Nanobody recognition of a 4-vinyl reductase domain protein

The target was a 4-vinyl reductase (4VR) domain-containing protein from Gammaproteobacteria.

Target sequence: MYGVIFDFLRSYVIERHGGRDTWETLLNEAGIGYKVYFPVAQYPDEEIVTLATTAARMLKTPLPAVLEDFGHYAGPQLITYYDMFVRPEWRTFEVLENASARIHDAIHRYNPKRLPPKLVAERPEPNRLNLTYESERKLCMVAKGIIRGLKDHFGETVSIKETQCMHSGADCCRFELVRT

Starting nanobody: QVQLQESGGGLVQAGGSLRLSCAASGGTFRTLAMAWFRQAPGKAREFAAGIIWRSGLTDYEDSVKGRFTISRDNAKNTMYLQMNSLKPEDTAVYYCAAEALVLDEEDDTISWTAYWGKGTQVTVSS

In silico complex, binder last:
Amino acid sequence: MYGVIFDFLRSYVIERHGGRDTWETLLNEAGIGYKVYFPVAQYPDEEIVTLATTAARMLKTPLPAVLEDFGHYAGPQLITYYDMFVRPEWRTFEVLENASARIHDAIHRYNPKRLPPKLVAERPEPNRLNLTYESERKLCMVAKGIIRGLKDHFGETVSIKETQCMHSGADCCRFELVRT
Amino acid sequence: QVQLQESGGGLVQAGGSLRLSCAASGGTFRTLAMAWFRQAPGKAREFAAGIIWRSGLTDYEDSVKGRFTISRDNAKNTMYLQMNSLKPEDTAVYYCAAEALVLDEEDDTISWTAYWGKGTQVTVSS
């Protein structure tokens, strides 16, 4: 898990769930203590799951709901983070397609020992997009939230259907998107 | 291509102060984080202080906490390190490091990676 997602989680907690005091309490309750997550550094996936589980307990909210709400917050933040690389005509589908293609190619080209981004986008029709994201099942709700946040950011009507992943078990998330 | 330019190093007496600067420039990029690393003679390069560009959140190695203050100017893509109460063990080459998103102009791809400056010498005399 890249450190940028942890920085977004920090911002989410501060802005929506009680400020810096809540973030500090979250880190302590998770058994982590004071920590700064650097954007391109990688951290164990267990650490984001532990933070999210602890947040769900503190907020008295089901973990899937916390993860989806976090993703909804993070979607527009990702657009702001990449704004100089986003073309003005792009909407939800173009952002998702270009995130897969451009980030994957750059990571592989500059650092072939690093794991590539595990997002694959396929556009079978102009109004349909299929996404496959390699992730733990628990983290699929973050991905769903991000997609929902992007479509709301662009003011688009997009239905999101989570479908069974082609890999058996909990190795990936699959979504079918339809724009109307 | 992103380039990092350090400045502000020099010779200072123990108990004195210095302010280091590191400016990022060149190409099309967005700074994600910047940090100071230092390498004392005969030692490995080690983290001293870092700052997350978006949030302003800072982190410090224990031996400099309370004496060093890192800050940023977003508009100038410049990081600063205010070093107070300097000690002889602070003597090192100080390296600027930046984590950035960079547009590769040849194939229109985005990369994210770390960049390093050439370093600036800080010498603290007893």

The site combined a loop, running from target Tyr34 to Val40, with helical surfaces around Asp7, Tyr81 and Tyr110. Aromatic and aliphatic side chains lay there beside charged ones. Residues are numbered sequentially along each chain, without an antibody numbering scheme. All structures and binding effects were computed, and none was measured. The starting nanobody served as the first lead.

1. Trp112Phe changed a binder residue in CDR3 that packed against target Tyr2, Val4 and Val40. With this edit, the binder was expected to bind far more tightly. Phenylalanine kept those partners and added target Tyr82, suggesting that the smaller ring fitted this hydrophobic patch better. The design became the current lead.

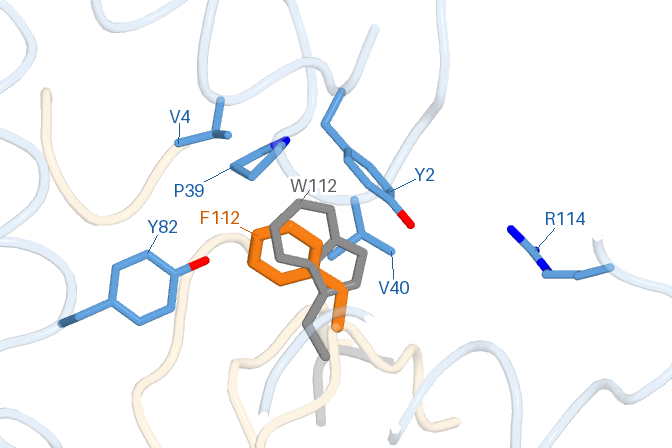
Trp112Phe near target Tyr2, Val4, Val40 and Tyr82, with the old side chain gray, the new one orange and target residues blue. In every panel, a dashed line is a polar contact in that particular model; the text follows the consensus of the predictions, so the two can differ.

2. Phe112Gly removed the ring that now rested on target Tyr2, Val4, Val40 and Tyr82. The predicted effect on binding was strongly detrimental. Glycine only grazed target Ala106, and a new contact between binder Ile52 and target Pro39 did not compensate. The patch probably needed a sizeable side chain to cover it, and Phe112 stayed.

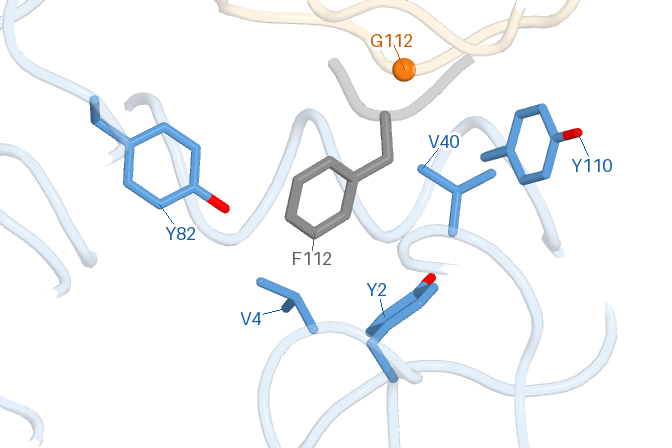
Phe112Gly beside target Tyr2, Val4, Val40 and Tyr82.

3. Asp107Glu lengthened a CDR3 side chain that formed a salt bridge with target Arg109. Where this edit was made, the binder's computed affinity was roughly preserved. Glutamate merely brushed target Arg109 and Arg114, so the original bridge may have contributed little. The current lead kept its aspartate.

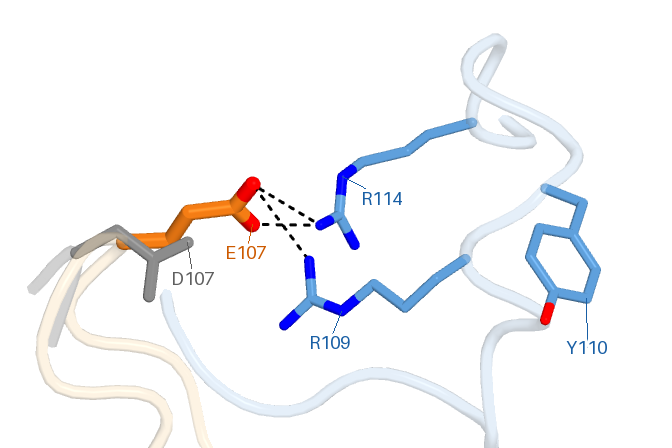
Asp107Glu with target Arg109, Tyr110 and Arg114.

4. Leu103Arg replaced a CDR3 leucine that lay against target Phe85. When it was applied, binding was predicted to strengthen. Arginine packed on target Met84, presumably through its aliphatic stem. Binder Ser55 and Glu99 gained hydrogen bonds to target Asp7 and Tyr110, respectively, and binder Ile52 reached target Pro39. Meanwhile, binder Ala33 left target Phe38 and Pro39, and Glu99 released the backbone of target Val40. The benefit may have come from this wider resettling. The design became the current lead.

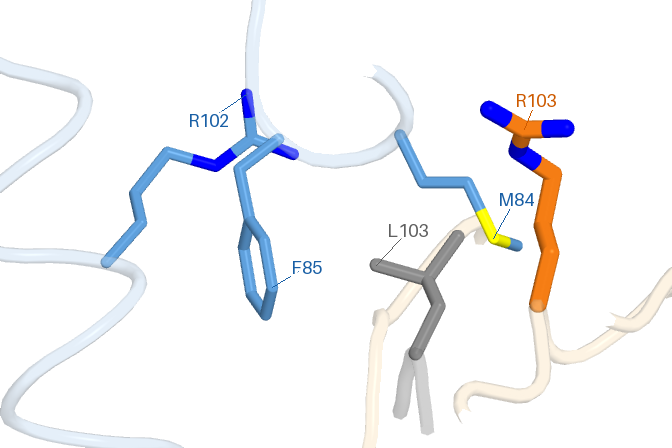
Leu103Arg near target Met84, Phe85 and Arg102.

5. Arg54Lys altered a heavily engaged CDR2 residue. The arginine formed a salt bridge with target Asp7, hydrogen-bonded to its backbone and to Ser11 and Gln77, and packed on Phe8 and Tyr81. With lysine, the binder was expected to bind far less tightly. The new side chain held no stable contact, and binder Ser55 also lost target Asp7. Charge alone was apparently insufficient without the flat guanidinium group and its several hydrogen-bond donors. Arg54 was retained.

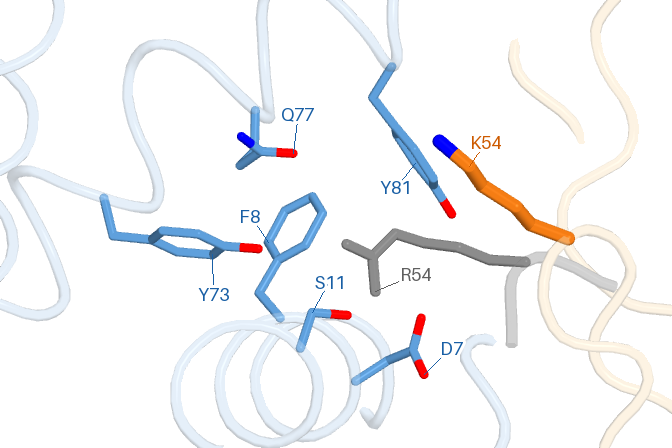
Arg54Lys among target Asp7, Phe8, Ser11, Gln77 and Tyr81.

6. Phe112Glu put an acid in place of the binder ring, which in the current lead touched target Val40, Tyr82, Ala106, Ile107 and Tyr110. The modelled effect on binding was very unfavorable. Glutamate hydrogen-bonded to target Tyr81 but kept only Val40 of the former partners. One polar bond probably could not repay the lost packing and the cost of placing a charge in nonpolar surroundings. The edit was dropped.

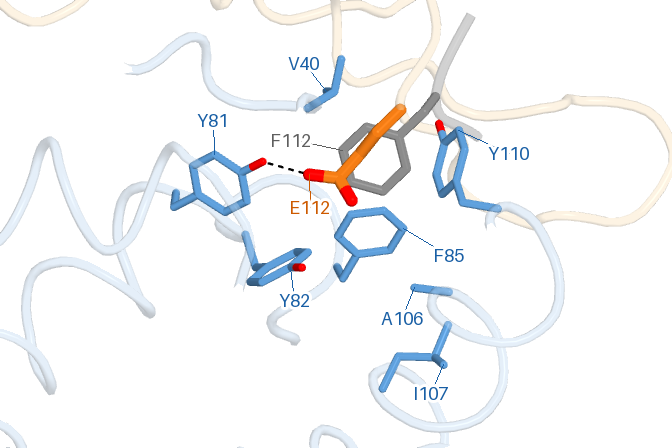
Phe112Glu with target Val40, Tyr81, Tyr82, Ala106, Ile107 and Tyr110.

7. Asp59Tyr enlarged a CDR2 residue that rested on target Val36. With this edit in place, the binder's predicted affinity slipped. Tyrosine touched both Val36 and Phe38 of the target, but binder Thr58 lost its backbone hydrogen bond to target Tyr34, and binder Phe112 lost target Tyr82. The ring may have gained its contact by disturbing the neighboring backbone. Asp59 stayed.

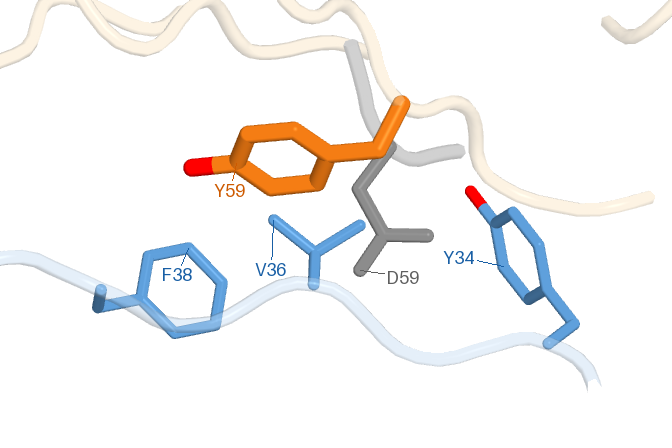
Asp59Tyr against target Tyr34, Val36 and Phe38.

8. Ser55Ala removed a CDR2 hydroxyl that hydrogen-bonded to target Asp7. When this edit was applied, binding was predicted to weaken sharply. Alanine made only glancing contact with target Asp7 and Arg10. Among other shifts, binder Arg54 lost its bond to target Gln77, and binder Arg30 lost one to the backbone of target Thr80. Serine may have helped organize the surrounding polar network, and it remained in the current lead.

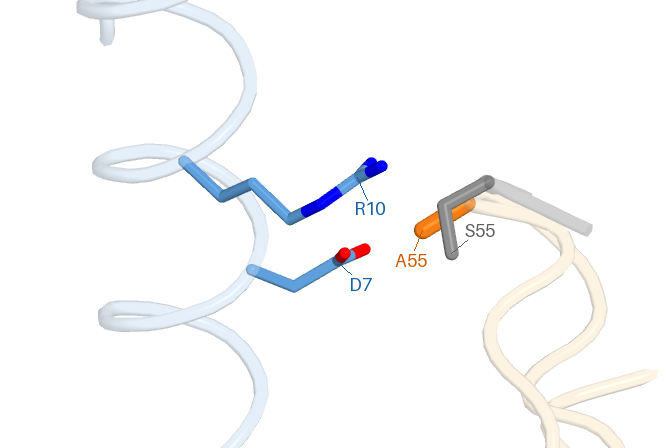
Ser55Ala beside target Asp7 and Arg10.

9. Ser55Arg exchanged the same binder serine, bonded to target Asp7, for a long basic side chain. With arginine, the binder was expected to bind much less tightly. No reliable binding arrangement emerged, so no contacts could explain the result. Crowding, or repulsion from binder Arg54 and target Arg10, was a possible cause. The edit was not kept.

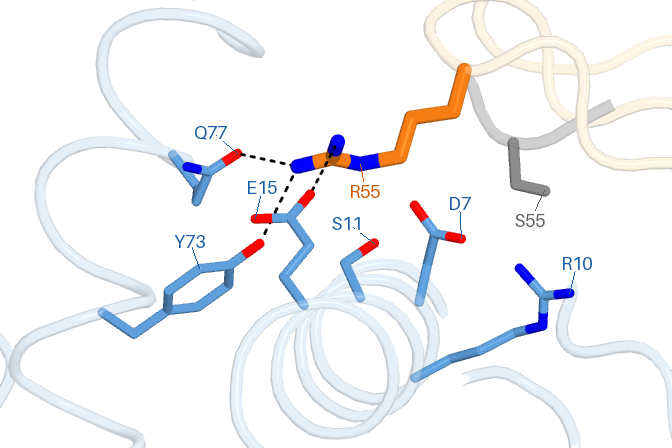
Ser55Arg near target Asp7, Arg10, Ser11 and Glu15.

10. Leu32Pro changed a CDR1 residue that packed against target Tyr81. Its computed effect on binding was severely detrimental. Proline touched target Pro39 as well as Tyr81, but binder Arg54 lost target Gln77 and Tyr81, and binder Ser55 lost target Asp7. Proline's constrained backbone may have reshaped CDR1 and unsettled the adjacent CDR2. Leu32 stayed.

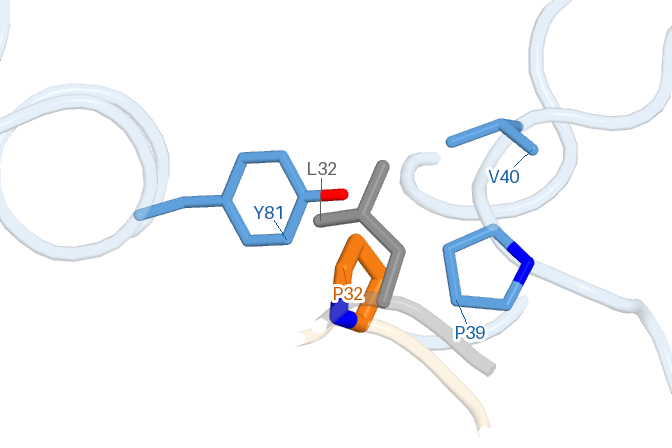
Leu32Pro with target Pro39, Val40 and Tyr81.

11. Thr113Val swapped a hydroxyl for a methyl group at a CDR3 position that only skimmed target Tyr110. Where this edit was made, predicted affinity fell steeply. The binder shifted on the target, and valine packed against target His104. Binder Arg30 lost the backbone of target Thr80 and met Met84 and Phe85, while binder Leu32 moved from target Tyr81 to Tyr82. Despite its slight contact, threonine may have supported the loop's shape. It was retained.

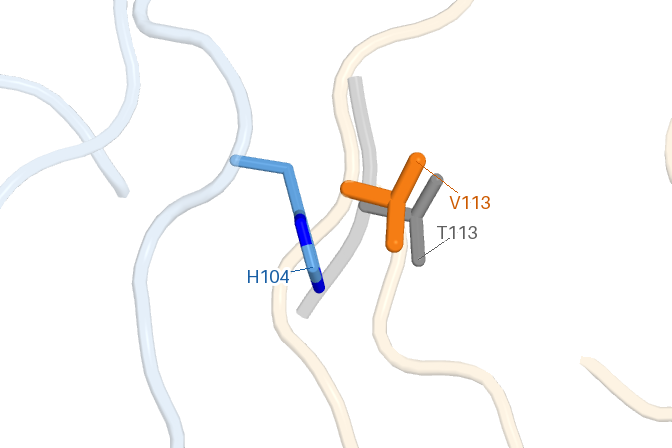
Thr113Val near target His104, with the old binder laid onto the new pose.

12. Thr113Ser kept the hydroxyl but removed the methyl group of that threonine, at the fringe of target Tyr110. When it was applied, binding was expected to weaken. The binder again shifted, leaving serine in faint contact with target His104 and Asp105. Hydrogen bonds from binder Arg30, Ser55 and Glu99 were lost. Serine was less damaging than valine, suggesting that both the hydroxyl and the branched shape mattered. The current lead was unchanged.

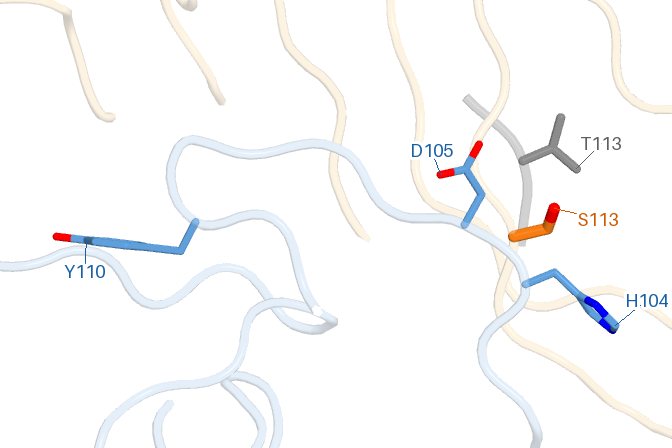
Thr113Ser with target His104, Asp105 and Tyr110.

13. Ile52Arg introduced a charge at a CDR2 position that packed on target Val36, Phe38 and Pro39. With this edit, the binder was expected to bind far less tightly. The complex could not be modelled with confidence, leaving the cause uncertain. A long, charged side chain was plausibly a poor match for this nonpolar stretch of loop. The edit was set aside.

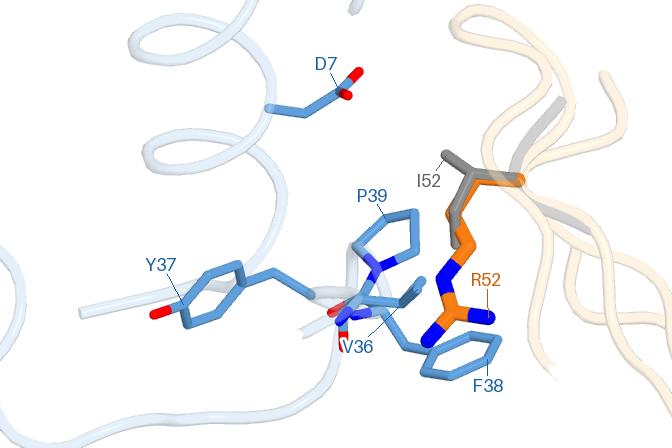
Ile52Arg near target Val36, Phe38 and Pro39, with the variant laid onto the earlier design's pose.

14. Arg54Ser shortened the binder residue that linked target Asp7, Phe8, Ser11, Gln77 and Tyr81. The predicted effect on binding was strongly detrimental. Serine scarcely reached target Asp7, the binder shifted, and hydrogen bonds from binder Ser55 and Glu99 disappeared. Taken with the lysine result, this suggested that the site needed both arginine's reach and its head group. Arg54 stayed.

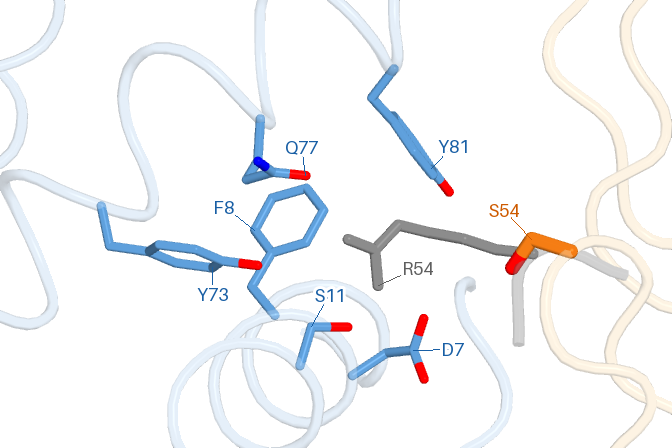
Arg54Ser among target Asp7, Phe8, Ser11, Gln77 and Tyr81.

15. Phe112Tyr added a hydroxyl to the binder ring lying against target Val40, Tyr82, Ala106, Ile107 and Tyr110. Where this edit was made, computed affinity dropped markedly. Tyrosine lost target Tyr82 and Ile107. Binder Arg54 also lost its bond to the backbone of target Asp7, and binder Glu99 its bond to target Tyr110. The patch seemed to have little tolerance for added size or polarity, and phenylalanine was kept.

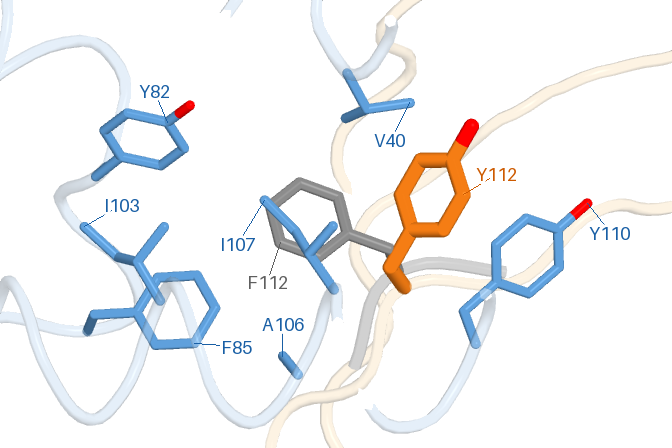
Phe112Tyr with target Val40, Tyr82, Ala106, Ile107 and Tyr110.

16. Ile52Val trimmed one carbon from the CDR2 residue resting on target Val36, Phe38 and Pro39. When it was applied, binding was predicted to strengthen. Valine kept Phe38 and Pro39 but gave up Val36, and binder Asp59 gained contact with target Phe38. The smaller nonpolar group may have let CDR2 settle more comfortably against the loop. Binder Ser55 lost its hydrogen bond to target Asp7, so that bond alone was unlikely to explain the preference for serine. The design became the current lead.

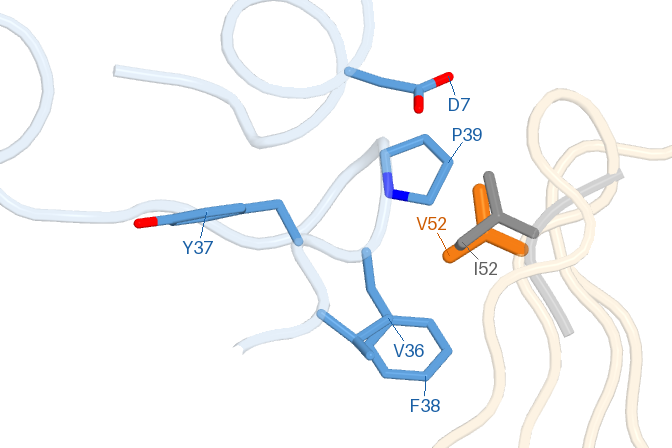
Ile52Val against target Val36, Phe38 and Pro39.

The best design overall carried Ile52Val, Leu103Arg and Trp112Phe. It was predicted to bind far more tightly than the starting nanobody, and its interface was modelled with confidence.

Final nanobody: QVQLQESGGGLVQAGGSLRLSCAASGGTFRTLAMAWFRQAPGKAREFAAGIVWRSGLTDYEDSVKGRFTISRDNAKNTMYLQMNSLKPEDTAVYYCAAEALVRDEEDDTISFTAYWGKGTQVTVSS

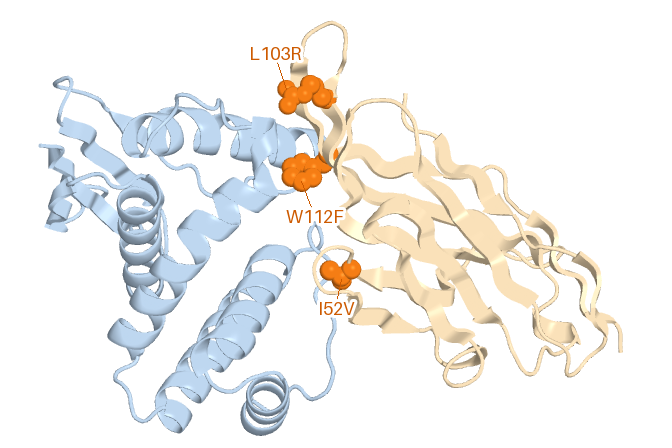
The whole final complex, with the target pale blue, the binder pale orange and side chains that differ from the start shown as orange spheres.

The predictions favored a binder that met two contrasting demands. At binder position 54, arginine joined target Asp7, Ser11 and Gln77 while packing on Phe8 and Tyr81, and neither lysine nor serine replaced it. At binder position 112, phenylalanine suited the patch formed by target Val40, Tyr82, Ala106, Ile107 and Tyr110 better than a larger ring, an acid or glycine did.

Around these anchors, the predictions favored a compact nonpolar residue at binder position 52, facing target Phe38 and Pro39, and leucine at 32, against target Pro39 and Tyr81. They also preferred Ser55, Arg103 and Thr113 in the binder, perhaps for indirect reasons, since none was a main contact in the final model. Binder Arg30, paired with target Asp83, and Leu101 and Ile110, on target Phe85, supported the interface but were never varied. Binder position 107 accepted either acid. The changes to avoid were bulky side chains at binder positions 52, 55 and 59, proline at 32, and any gain of a local contact that displaced the wider network.